# Meeting a Basic, Partly Greasy Surface: A Minibinder on the Ribonuclease P Protein

## The site and the starting binder

How does a small protein hold a surface that is both strongly charged and partly nonpolar? The target here is the ribonuclease P protein component from Thermoflavifilum, the protein partner of an RNA-containing enzyme that trims transfer RNA precursors. Its chosen face is crowded with arginine and lysine, which call for acidic or hydrogen-bonding partners. Between them lies a nonpolar patch that calls for shape and greasy surface instead. A binder has to serve both without burying a charge unpaired.

Everything that follows is computed: the structures are models, the verdicts on binding come from a model's interface score, and nothing has been measured in a laboratory.

Target sequence: MPVRYTFKKAERLKKRRLIEQLFAQGRSFSHPPLRVYYSIHPVTDQHHVAYPAQVAFAVPGKYFRKATQRNRIKRLLREAYRLQKHELYDYLRQQGMALHWMIIYQGKEMPTFEEIQQKMQAVMLRMRQIQEK

Starting binder sequence: MKAILKRYGNKIYILVPAAFGDEEVEYYLTFFYDLEDKEWTQIEPESDDPDEDVDEEELEEEFDYDKILEKIEKAVKDSKSFDEPVTIDIDLD

This is the structural model for those sequences.
Amino acid sequence: MPVRYTFKKAERLKKRRLIEQLFAQGRSFSHPPLRVYYSIHPVTDQHHVAYPAQVAFAVPGKYFRKATQRNRIKRLLREAYRLQKHELYDYLRQQGMALHWMIIYQGKEMPTFEEIQQKMQAVMLRMRQIQEK
Amino acid sequence: MKAILKRYGNKIYILVPAAFGDEEVEYYLTFFYDLEDKEWTQIEPESDDPDEDVDEEELEEEFDYDKILEKIEKAVKDSKSFDEPVTIDIDLD
């Protein structure tokens, strides 16, 4: 059966308040070349039942001076995320948890999609092992 | 064009309201600067309309991101406090 690998606007971390809270109080880990900032908490509204995670993608500009380079990296991250998010969402729903996070590519060279896919998989697995506080 | 800067711990959150032509602000170009790593990071831009897809290539063709980021980095390196929101002018040619 066809699986729809969409990425809806409701899945984007875009509210200023949530991004600010992530920077002020969030936790982080590194799985090079990816760095992750995240905040995880119990579900408190119906939006998170349908969309248990909101994510933002970010690229440092120091090693990627051209807009096309940065946009390609973000597109690779979105594609890998879109293809792999469903097991994470099922986990979050089962645990009654909501996730706000930012995934940052901190490598110095343009990645391949295969590298991004592999590293995203590791990040997704680690996120399913994090306990709420 | 203006940038709004606010410090959160060791990070400075940066918003650049933007619009095509002389229209009202339609987009927020977003970044953060890590004060420990001394490095800025571009976050995906946001639209003021939650239903609109953001075409990042179109935004970067319209707005000179390299010049924006150069001016932001210089302002941050000039050792200003951003504990309160600060607005700076970004003059693009």
């Amino acid at each position: 059966m066809p699986v729809r690998y969409t990425f809806k606007k409701a899945e984007r971390l875009k509210k200023r308040r949530l991004i600010e809270q992530l920077f002020a109080q969030g936790r982080s880990f590194s799985h090079p070349p990816l760095r992750v900032y995240y905040s995880i908490h119990p579900v408190t509204d119906q939006h998170h039942v349908a969309y248990p995670a909101q994510v933002a993608f970010a690229v440092p500009g120091k090693y990627f001076r051209k807009a096309t380079q940065r946009n390609r990296i973000k597109r690779l991250l979105r594609e890998a995320y879109r293809l792999q998010k469903h097991e994470l969402y099922d986990y979050l729903r089962q645990q009654g948890m909501a996730l706000h996070w930012m995934i940052i590519y901190q490598g110095k060279e343009m990645p391949t999609f295969e590298e991004i896919q592999q590293k995203m998989q590791a990040v997704m697995l680690r996120m399913r092992q994090i306990q709420e506080k | 064009m203006k940038a709004i800067l606010k410090r959160y711990g060791n990070k400075i959150y940066i918003l650049v309201p933007a619009a095509f032509g002389d229209e009202e602000v339609e987009y927020y170009l977003t970044f953060f600067y890590d004060l420990e790593d001394k490095e800025w990071t571009q976050i995906e831009p946001e639209s003021d309309d939650p239903d609109e897809d953001v075409d990042e290539e179109e935004l970067e063709e319209e707005f000179d991101y390299d010049k924006i980021l150069e001016k932001i980095e210089k302002a941050v390196k000039d050792s200003k406090s951003f504990d309160e929101p600060v607005t700076i002018d970004i003059d693009l040619d």

The target's nonpolar patch includes Phe23, Ala58, Met102 and Ile104. Around it stand Arg12, Arg16, Arg70, Lys74, Arg75 and Arg78. In the starting model, the binder's strand 4 runs beside the target's Phe57 to Gly61 stretch, pairing backbone to backbone. Binder strands 1 to 3 supply mostly aromatic and nonpolar side chains, while an acidic loop and helix 1 face the basic residues. This binder is the first template.

## Strand 3 and helix 2

What happens when the template takes F32W, V54W, E56N and L69A together? The mutant is far inferior by the score, and the template stays. In the template, the binder's Phe32 packs against the target's Phe23 and Ile104, and Glu56 in helix 1 forms a salt bridge with Lys74. Val54 and Leu69 have no steady contact with the target. The model cannot place the mutant with confidence, so its new contacts are unreadable. One likely cost is at position 56, where neutral Asn cannot replace the salt bridge, but the four substitutions cannot be separated.

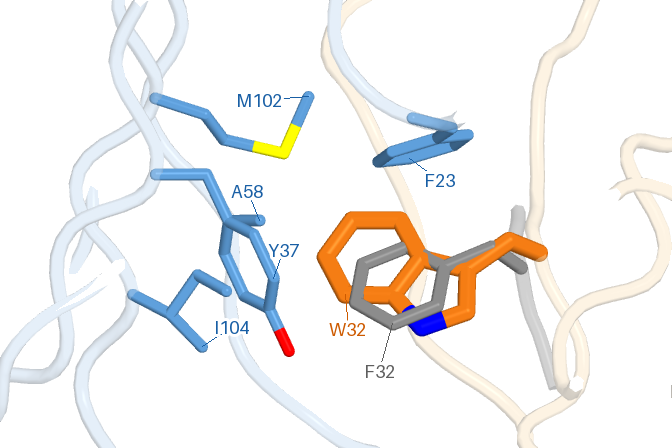
Close-up of F32W, with the old side chain in gray, the new one in orange and target residues Phe23, Tyr37, Ala58, Met102 and Ile104 in blue. Throughout, dashed lines are the polar contacts of just the one model drawn; some don't hold up in repeat predictions, and the text doesn't count them.

Does L69N, a polar side chain for a greasy one in helix 2, matter by itself? It scores about level with the template, which is kept. Neither Leu69 nor Asn69 touches the target steadily, which probably explains the small effect. Elsewhere, the binder's Glu39 gains a hydrogen bond to the backbone of Lys62, while Glu44 loses one to the backbone of Phe57.

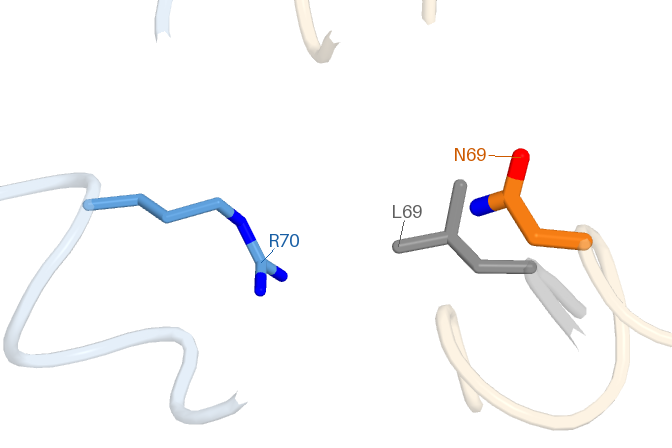
Close-up of L69N, with target residue Arg70 drawn.

## Strand 4, its loop and strand 2

Can the template accept F32Y, E44M, Y65F and D66E at once? The mutant scores far below it and is not carried forward. Glu44, in the loop after strand 4, is busy in the template: it pairs with Phe57 through the backbone, packs against that residue, hydrogen-bonds to its backbone and forms a salt bridge with Arg78. Phe32 packs in the nonpolar patch, while Tyr65 and Asp66 only graze Arg70 and Arg65. No trustworthy placement emerges for the mutant. Uncharged Met44 cannot form the salt bridge, a plausible part of the loss, though the group hides each substitution's share.

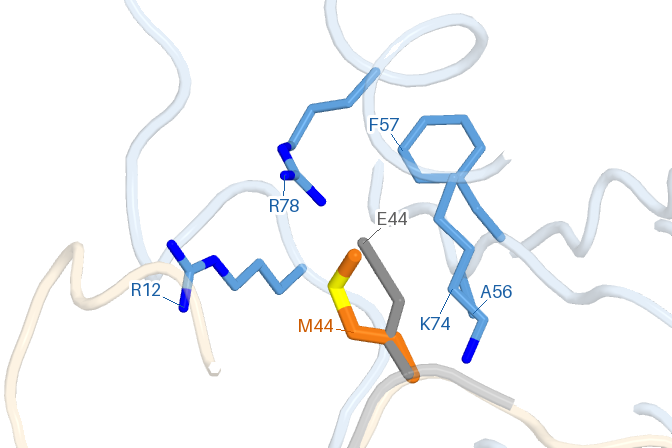
Close-up of E44M, with target residues Arg12, Ala56, Phe57, Lys74 and Arg78 drawn.

What if L15W, Q42W, D53Q and E57T arrive together? This combination is computed to be strongly unfavorable, so the template is unchanged. There, Leu15 packs against Arg16, and Asp53 forms a salt bridge with Lys9. Gln42 pairs with Val59 through the backbone and hydrogen-bonds to Arg70 and Lys74, while Glu57 lightly touches Asn71. The model again gives no reliable pose. A bulky, largely nonpolar Trp42 is probably a poor partner for two cationic residues, but the other three substitutions may share the blame.

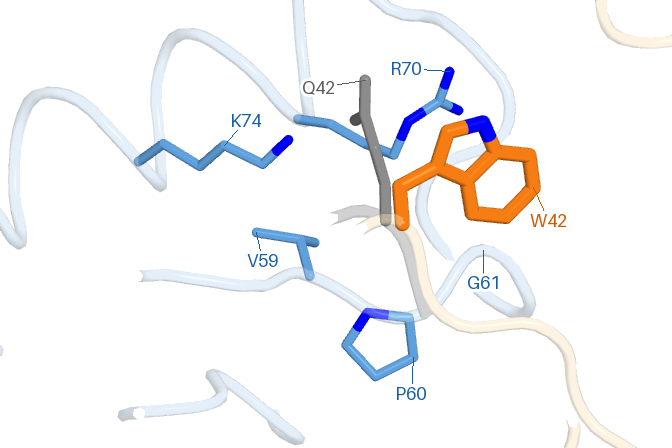
Close-up of Q42W, with target residues Val59, Pro60, Gly61, Arg70 and Lys74 drawn.

Is L15F, by itself, a useful change in strand 2? By the score it is neither superior nor inferior to any clear degree, and Leu15 remains in the template. Both side chains pack against the target's Arg16. Since both are nonpolar and sizable, they can plausibly do the same job.

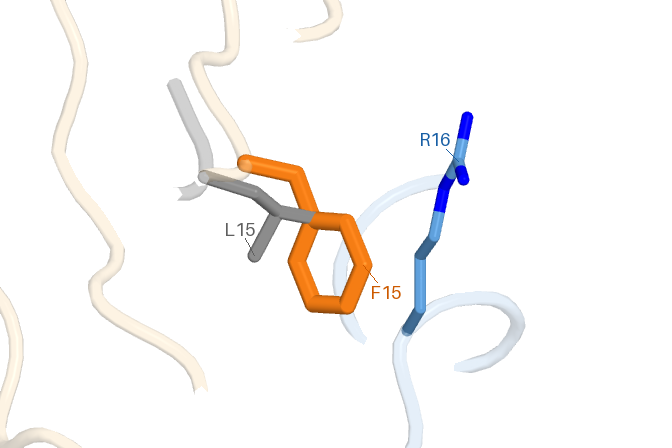
Close-up of L15F, with target residue Arg16 drawn.

## Strands 1, 3 and 4

What do Y8F in strand 1 and T41S in strand 4 do as a pair? The mutant is superior by the score and becomes the new template. Phe8 packs against Glu20 and Phe23, just as Tyr8 does. Thr41 packs against Ala58, Val59 and Pro60, whereas the smaller Ser41 makes only slight contact there and with Ile104. Elsewhere, Tyr28 now packs against Arg16 and Glu39 hydrogen-bonds to the backbone of Lys62, while Glu44 loses its bond to the backbone of Phe57. These mixed changes do not clearly explain the gain, and the credit belongs to the pair.

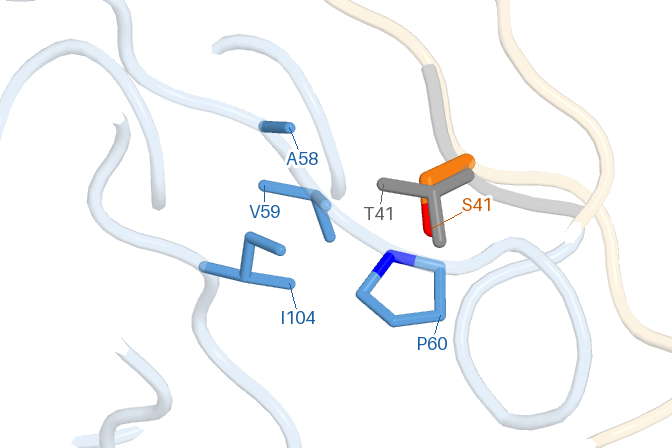
Close-up of T41S, with target residues Ala58, Val59, Pro60 and Ile104 drawn.

How does this template respond to F32W with L69Y? The mutant is far inferior by the score, so both original residues stay. Phe32 now packs against Phe23, Met102 and Ile104, and Leu69 just grazes Arg70. With the substitutions in place, the model loses a dependable view of the complex. Trp is larger than Phe and may not fit in the same nonpolar surroundings, but Tyr69 is also bulky, and the pair leaves the cause open.

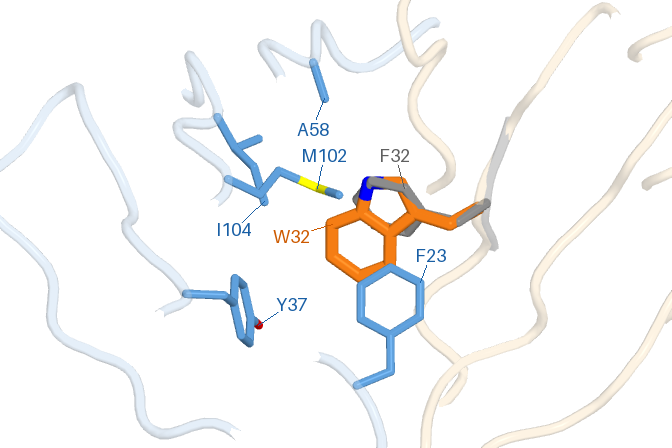
Close-up of F32W, with target residues Phe23, Tyr37, Ala58, Met102 and Ile104 drawn.

Can T30R add anything from strand 3, where Thr30 has no steady contact? It is computed to be favorable, and the template now carries Arg30. The new side chain hydrogen-bonds to the backbone of the target's Leu13, probably because Arg is long and polar enough to reach what Thr cannot. Asp34 gains a hydrogen bond to Tyr37, Glu44 regains its bond to the backbone of Phe57, and Glu46 forms a salt bridge with Arg12. In exchange, Lys11 loses its hydrogen bond to Tyr37, and Tyr13 and Tyr28 no longer pack against Arg16. This substitution stands alone, so the predicted gain is its own.

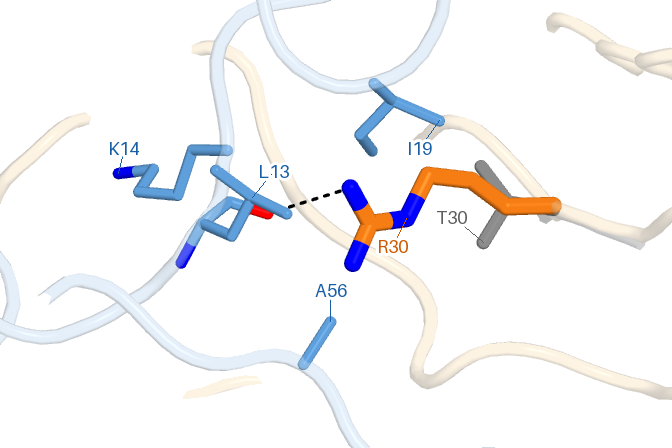
Close-up of T30R, with target residues Leu13, Lys14, Ile19 and Ala56 drawn.

Would E39F trade charge for grease profitably in strand 4? The score shows no meaningful difference, and Glu39 is retained. Glu39 packs against Pro60 and Lys62 and hydrogen-bonds to the backbone of Lys62; Phe39 packs against Pro60 and Ile104 instead. Tyr13 and Tyr28 pack against Arg16 again, and Arg30 moves its hydrogen bond from the backbone of Leu13 to that of Lys14. Gln42 loses its backbone pairing with Val59 and its hydrogen bond to Lys74. New nonpolar contact may roughly offset the lost polar contact.

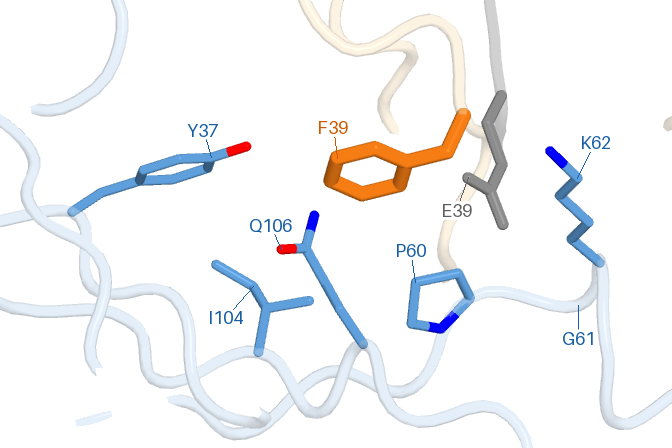
Close-up of E39F, with target residues Tyr37, Pro60, Gly61, Lys62, Ile104 and Gln106 drawn.

## The loop after strand 4, and helix 1

Are E44D and F63N tolerated together? The mutant scores far below the template, which does not change. Asp44 preserves the backbone pairing with Phe57, the hydrogen bond to that residue's backbone and the salt bridge with Arg78. It loses the packing against Phe57, plausibly because Asp is shorter than Glu. Gln42 also loses its hydrogen bond to Lys74, and Glu46 its salt bridge with Arg12, while Arg30 gains a hydrogen bond to the backbone of Lys14. Position 63 has no steady target contact before or after. The contacts do not fully account for so large a drop, nor do they say which substitution drives it.

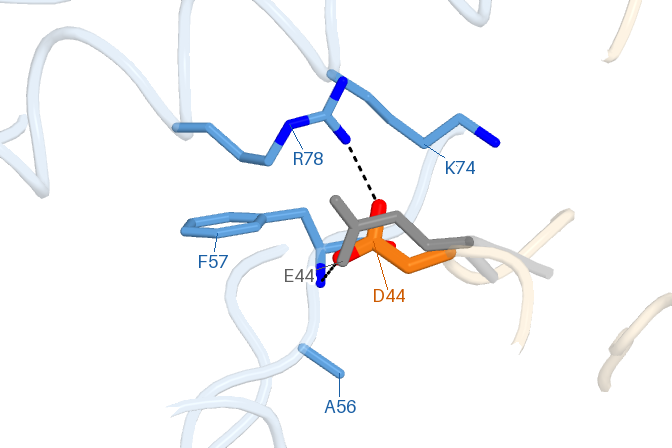
Close-up of E44D, with target residues Ala56, Phe57, Lys74 and Arg78 drawn.

What follows from N10D, Q42E, E57D and E60I in one step? The mutant is superior by the score and becomes the template. Glu42 keeps the backbone pairing with Val59 and turns the hydrogen bonds with Arg70 and Lys74 into salt bridges. In helix 1, Asp57 hydrogen-bonds to Asn71 and forms a salt bridge with Arg75, where Glu57 made only slight contact with Asn71. Ile60 packs against Ala67 and Thr68; Glu60 packed against Ala67 and hydrogen-bonded to Asn71. Asp10, like Asn10, has no steady target contact. Pairing negative charge with this basic surface is a likely contributor, but the gain belongs to the group.

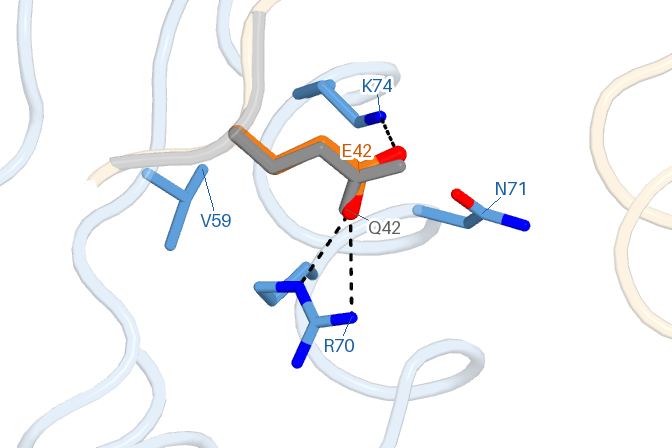
Close-up of Q42E, with target residues Val59, Arg70, Asn71 and Lys74 drawn.

## The strand 4 tryptophan and the outlying loops

Can W40F substitute one aromatic ring for another? It is computed to be highly unfavorable, and Trp40 stays. In the template, this residue pairs with Gly61 through the backbone and packs against Gly61 and Arg70. The model finds no convincing arrangement for the mutant. Phe is smaller than Trp and probably covers this surface less well. Because nothing else changes, the loss can be assigned to this substitution.

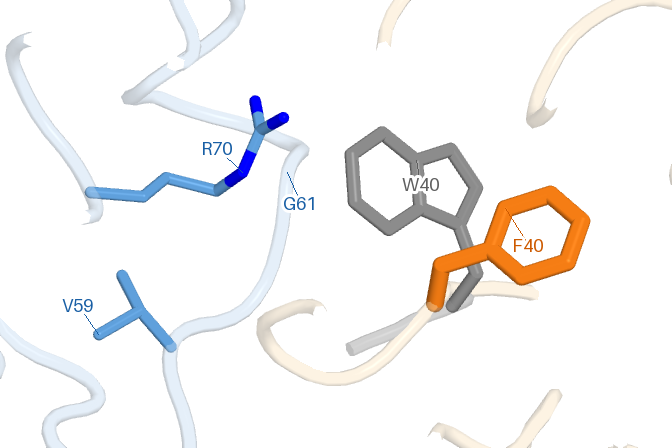
Close-up of W40F laid onto the earlier design's pose, with target residues Val59, Gly61 and Arg70 drawn.

Does the acidic loop need its charge at position 51, or will D51N do? The mutant scores level with the template, which keeps Asp51. Both side chains touch Lys9 only lightly, so removing the charge probably gives up little.

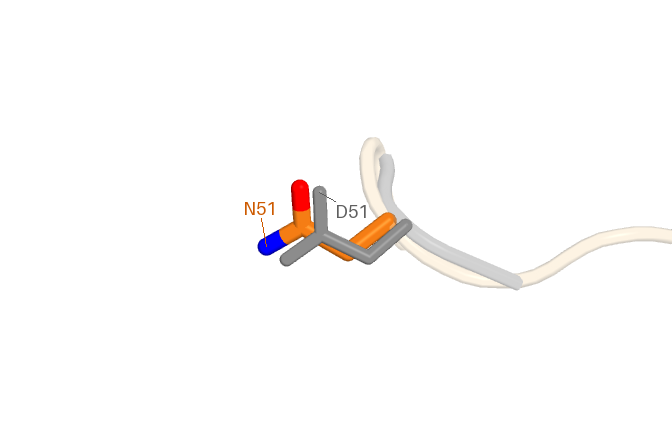
Close-up of D51N, where no target residue is close enough to be drawn.

What is the result of F63N combined with P85E? The pair is inferior by the score, and neither substitution is kept. Glu85 forms a salt bridge with Arg16, which Pro85 cannot do. Tyr13 also packs against Arg16 but loses its packing against Glu20; Ser47 gains a hydrogen bond to Lys9, and Asp57 loses the one to Asn71. Position 63 still has no steady target contact. Asn is much more polar than Phe, so F63N may disturb the binder itself, but the contacts cannot confirm it.

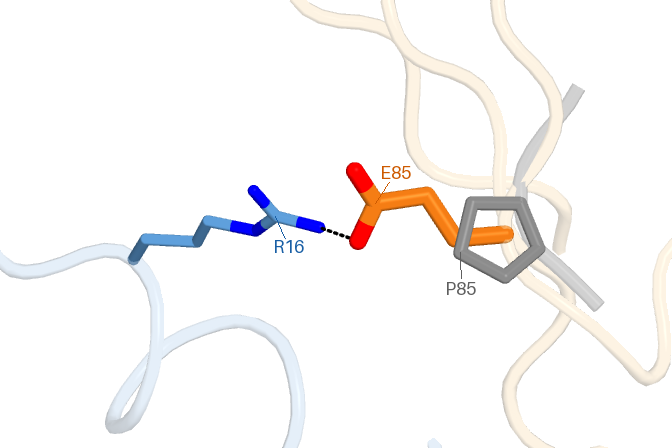
Close-up of P85E, with target residue Arg16 drawn.

## Across the sheet and into the loops

Will the template absorb L15V, Y28H, E44V and D66S? The mutant is far inferior by the score, and the template stands. Val15 loses the packing against Arg16, and the slight contacts of Tyr28 with Arg16 and of Asp66 with Arg65 vanish. Val44 retains the backbone pairing with Phe57 and packs against Phe57 and Lys74, but gives up the side chain's hydrogen bond and the salt bridge with Arg78. Tyr13 and Glu39 also lose contacts with Glu20 and the backbone of Lys62, though Lys11 gains a hydrogen bond to Tyr37. The missing charge at position 44 is a reasonable suspect, not an isolated cause.

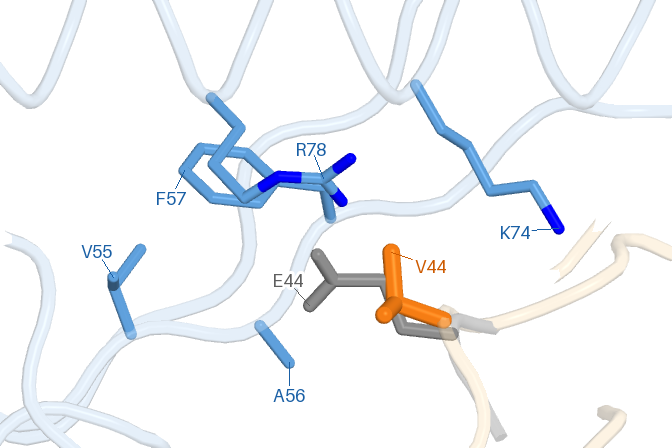
Close-up of E44V, with target residues Val55, Ala56, Phe57, Lys74 and Arg78 drawn.

How do Y13G, E39Y, S47T and I60Y fare as a set? They score far below the template and are left out. Tyr13 packs against Ile19, Glu20 and Phe23, and Gly13, with no side chain to offer, probably leaves a gap. Tyr39 packs against Lys62 but loses Pro60 and the hydrogen bond to the backbone of Lys62. Tyr60 only brushes Ala67 and Asn71, and Thr47 has slight contacts, as Ser47 does. The whole pose shifts: Leu29 now packs against Ile19, while Arg30, Asp34 and Glu56 lose their bonds to Leu13, Tyr37 and Lys74. No single substitution can be held responsible.

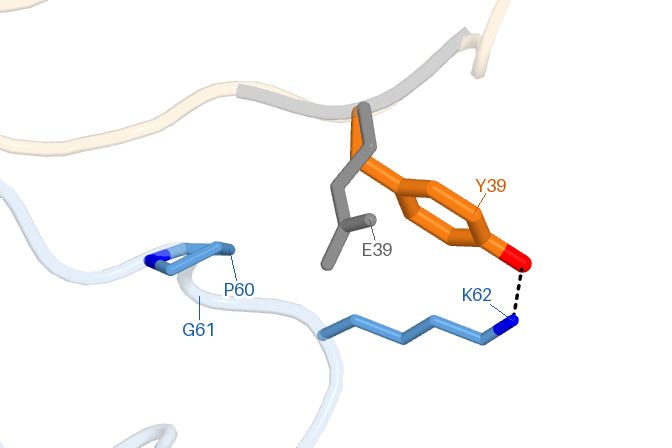
Close-up of E39Y, with target residues Pro60, Gly61 and Lys62 drawn.

And what of S47A with P85E? The mutant is about even with the template, which is not replaced. Ala47 still lightly touches Lys14 but no longer Lys9. Glu85 again forms a salt bridge with Arg16, and Tyr13 packs against Arg16 too. Why these additions bring no predicted gain is not clear from the contacts. Since P85E is tolerated here, suspicion in the earlier F63N pair leans toward Asn63, unless S47A is compensating.

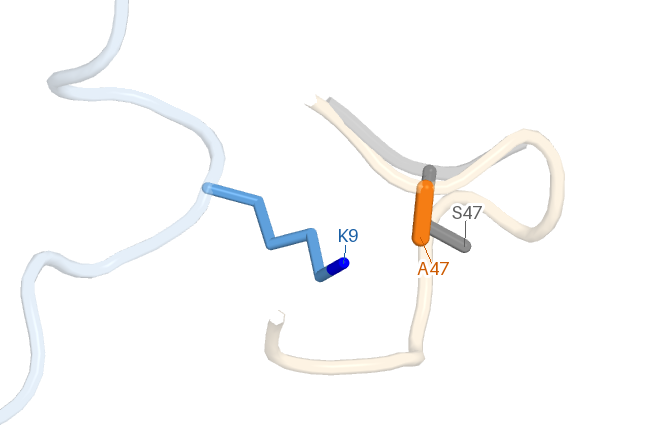
Close-up of S47A, with target residue Lys9 drawn.

## The assembled interface

The best design is therefore the template carrying Y8F, N10D, T30R, T41S, Q42E, E57D and E60I. By the score it is far superior to the starting binder, and its modelled interface is confident.

Final binder sequence: MKAILKRFGDKIYILVPAAFGDEEVEYYLRFFYDLEDKEWSEIEPESDDPDEDVDEDELIEEFDYDKILEKIEKAVKDSKSFDEPVTIDIDLD

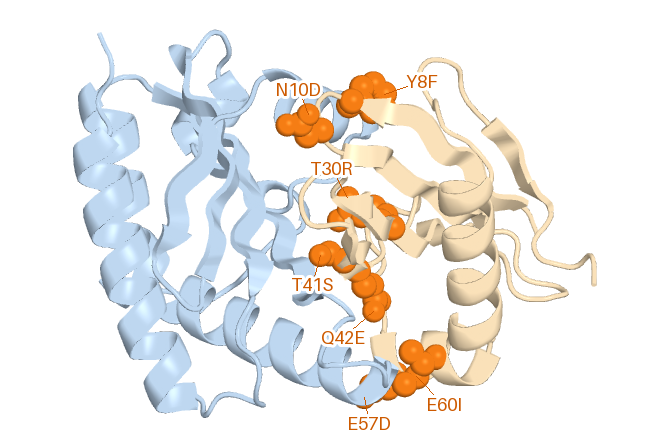
The whole final complex, with the target in pale blue, the binder in pale orange and the side chains that differ from the start shown as orange spheres.

## What this target wants from a binder

The predictions favor a nonpolar, aromatic core framed by acidic side chains. The clearest single lessons come from Trp40, which even Phe does not replace, and Arg30, whose long polar side chain reaches the backbone of Leu13. The latter also shows that a positive charge can be welcome near a basic surface when it finds a suitable partner.

Phe32 and Tyr13 serve the patch around Phe23. Trp or Tyr at position 32 and Gly at position 13 appear only in groups that score far lower, so keeping the originals is prudent rather than proven. Phe8 is favored together with Ser41. Position 15 accepts Leu or Phe equally well beside Arg16; Trp and Val there remain unresolved.

Against the basic residues, acidic side chains look best: Glu42 toward Arg70 and Lys74, Glu44 toward Arg78, Glu56 toward Lys74 and Arg78, and Asp57 toward Arg75. The support for Glu42 and Asp57, and for a nonpolar Ile60 against Ala67 and Thr68, comes from one grouped step. At position 44, Met, Val and even Asp all occur in much weaker mutants, always with company, which suggests that both the charge and the length of Glu matter.

Some positions are forgiving. Glu or Phe serves at 39, Asn is tolerated at 69 and at 51, and Ala47 with Glu85 changes little. A new salt bridge is thus no guarantee of a better score. The things to avoid are shrinking Trp40, giving up acidic partners for the arginines and lysines and, more tentatively, making Phe63 polar: it has no steady target contact, yet both mutants carrying Asn63 score lower.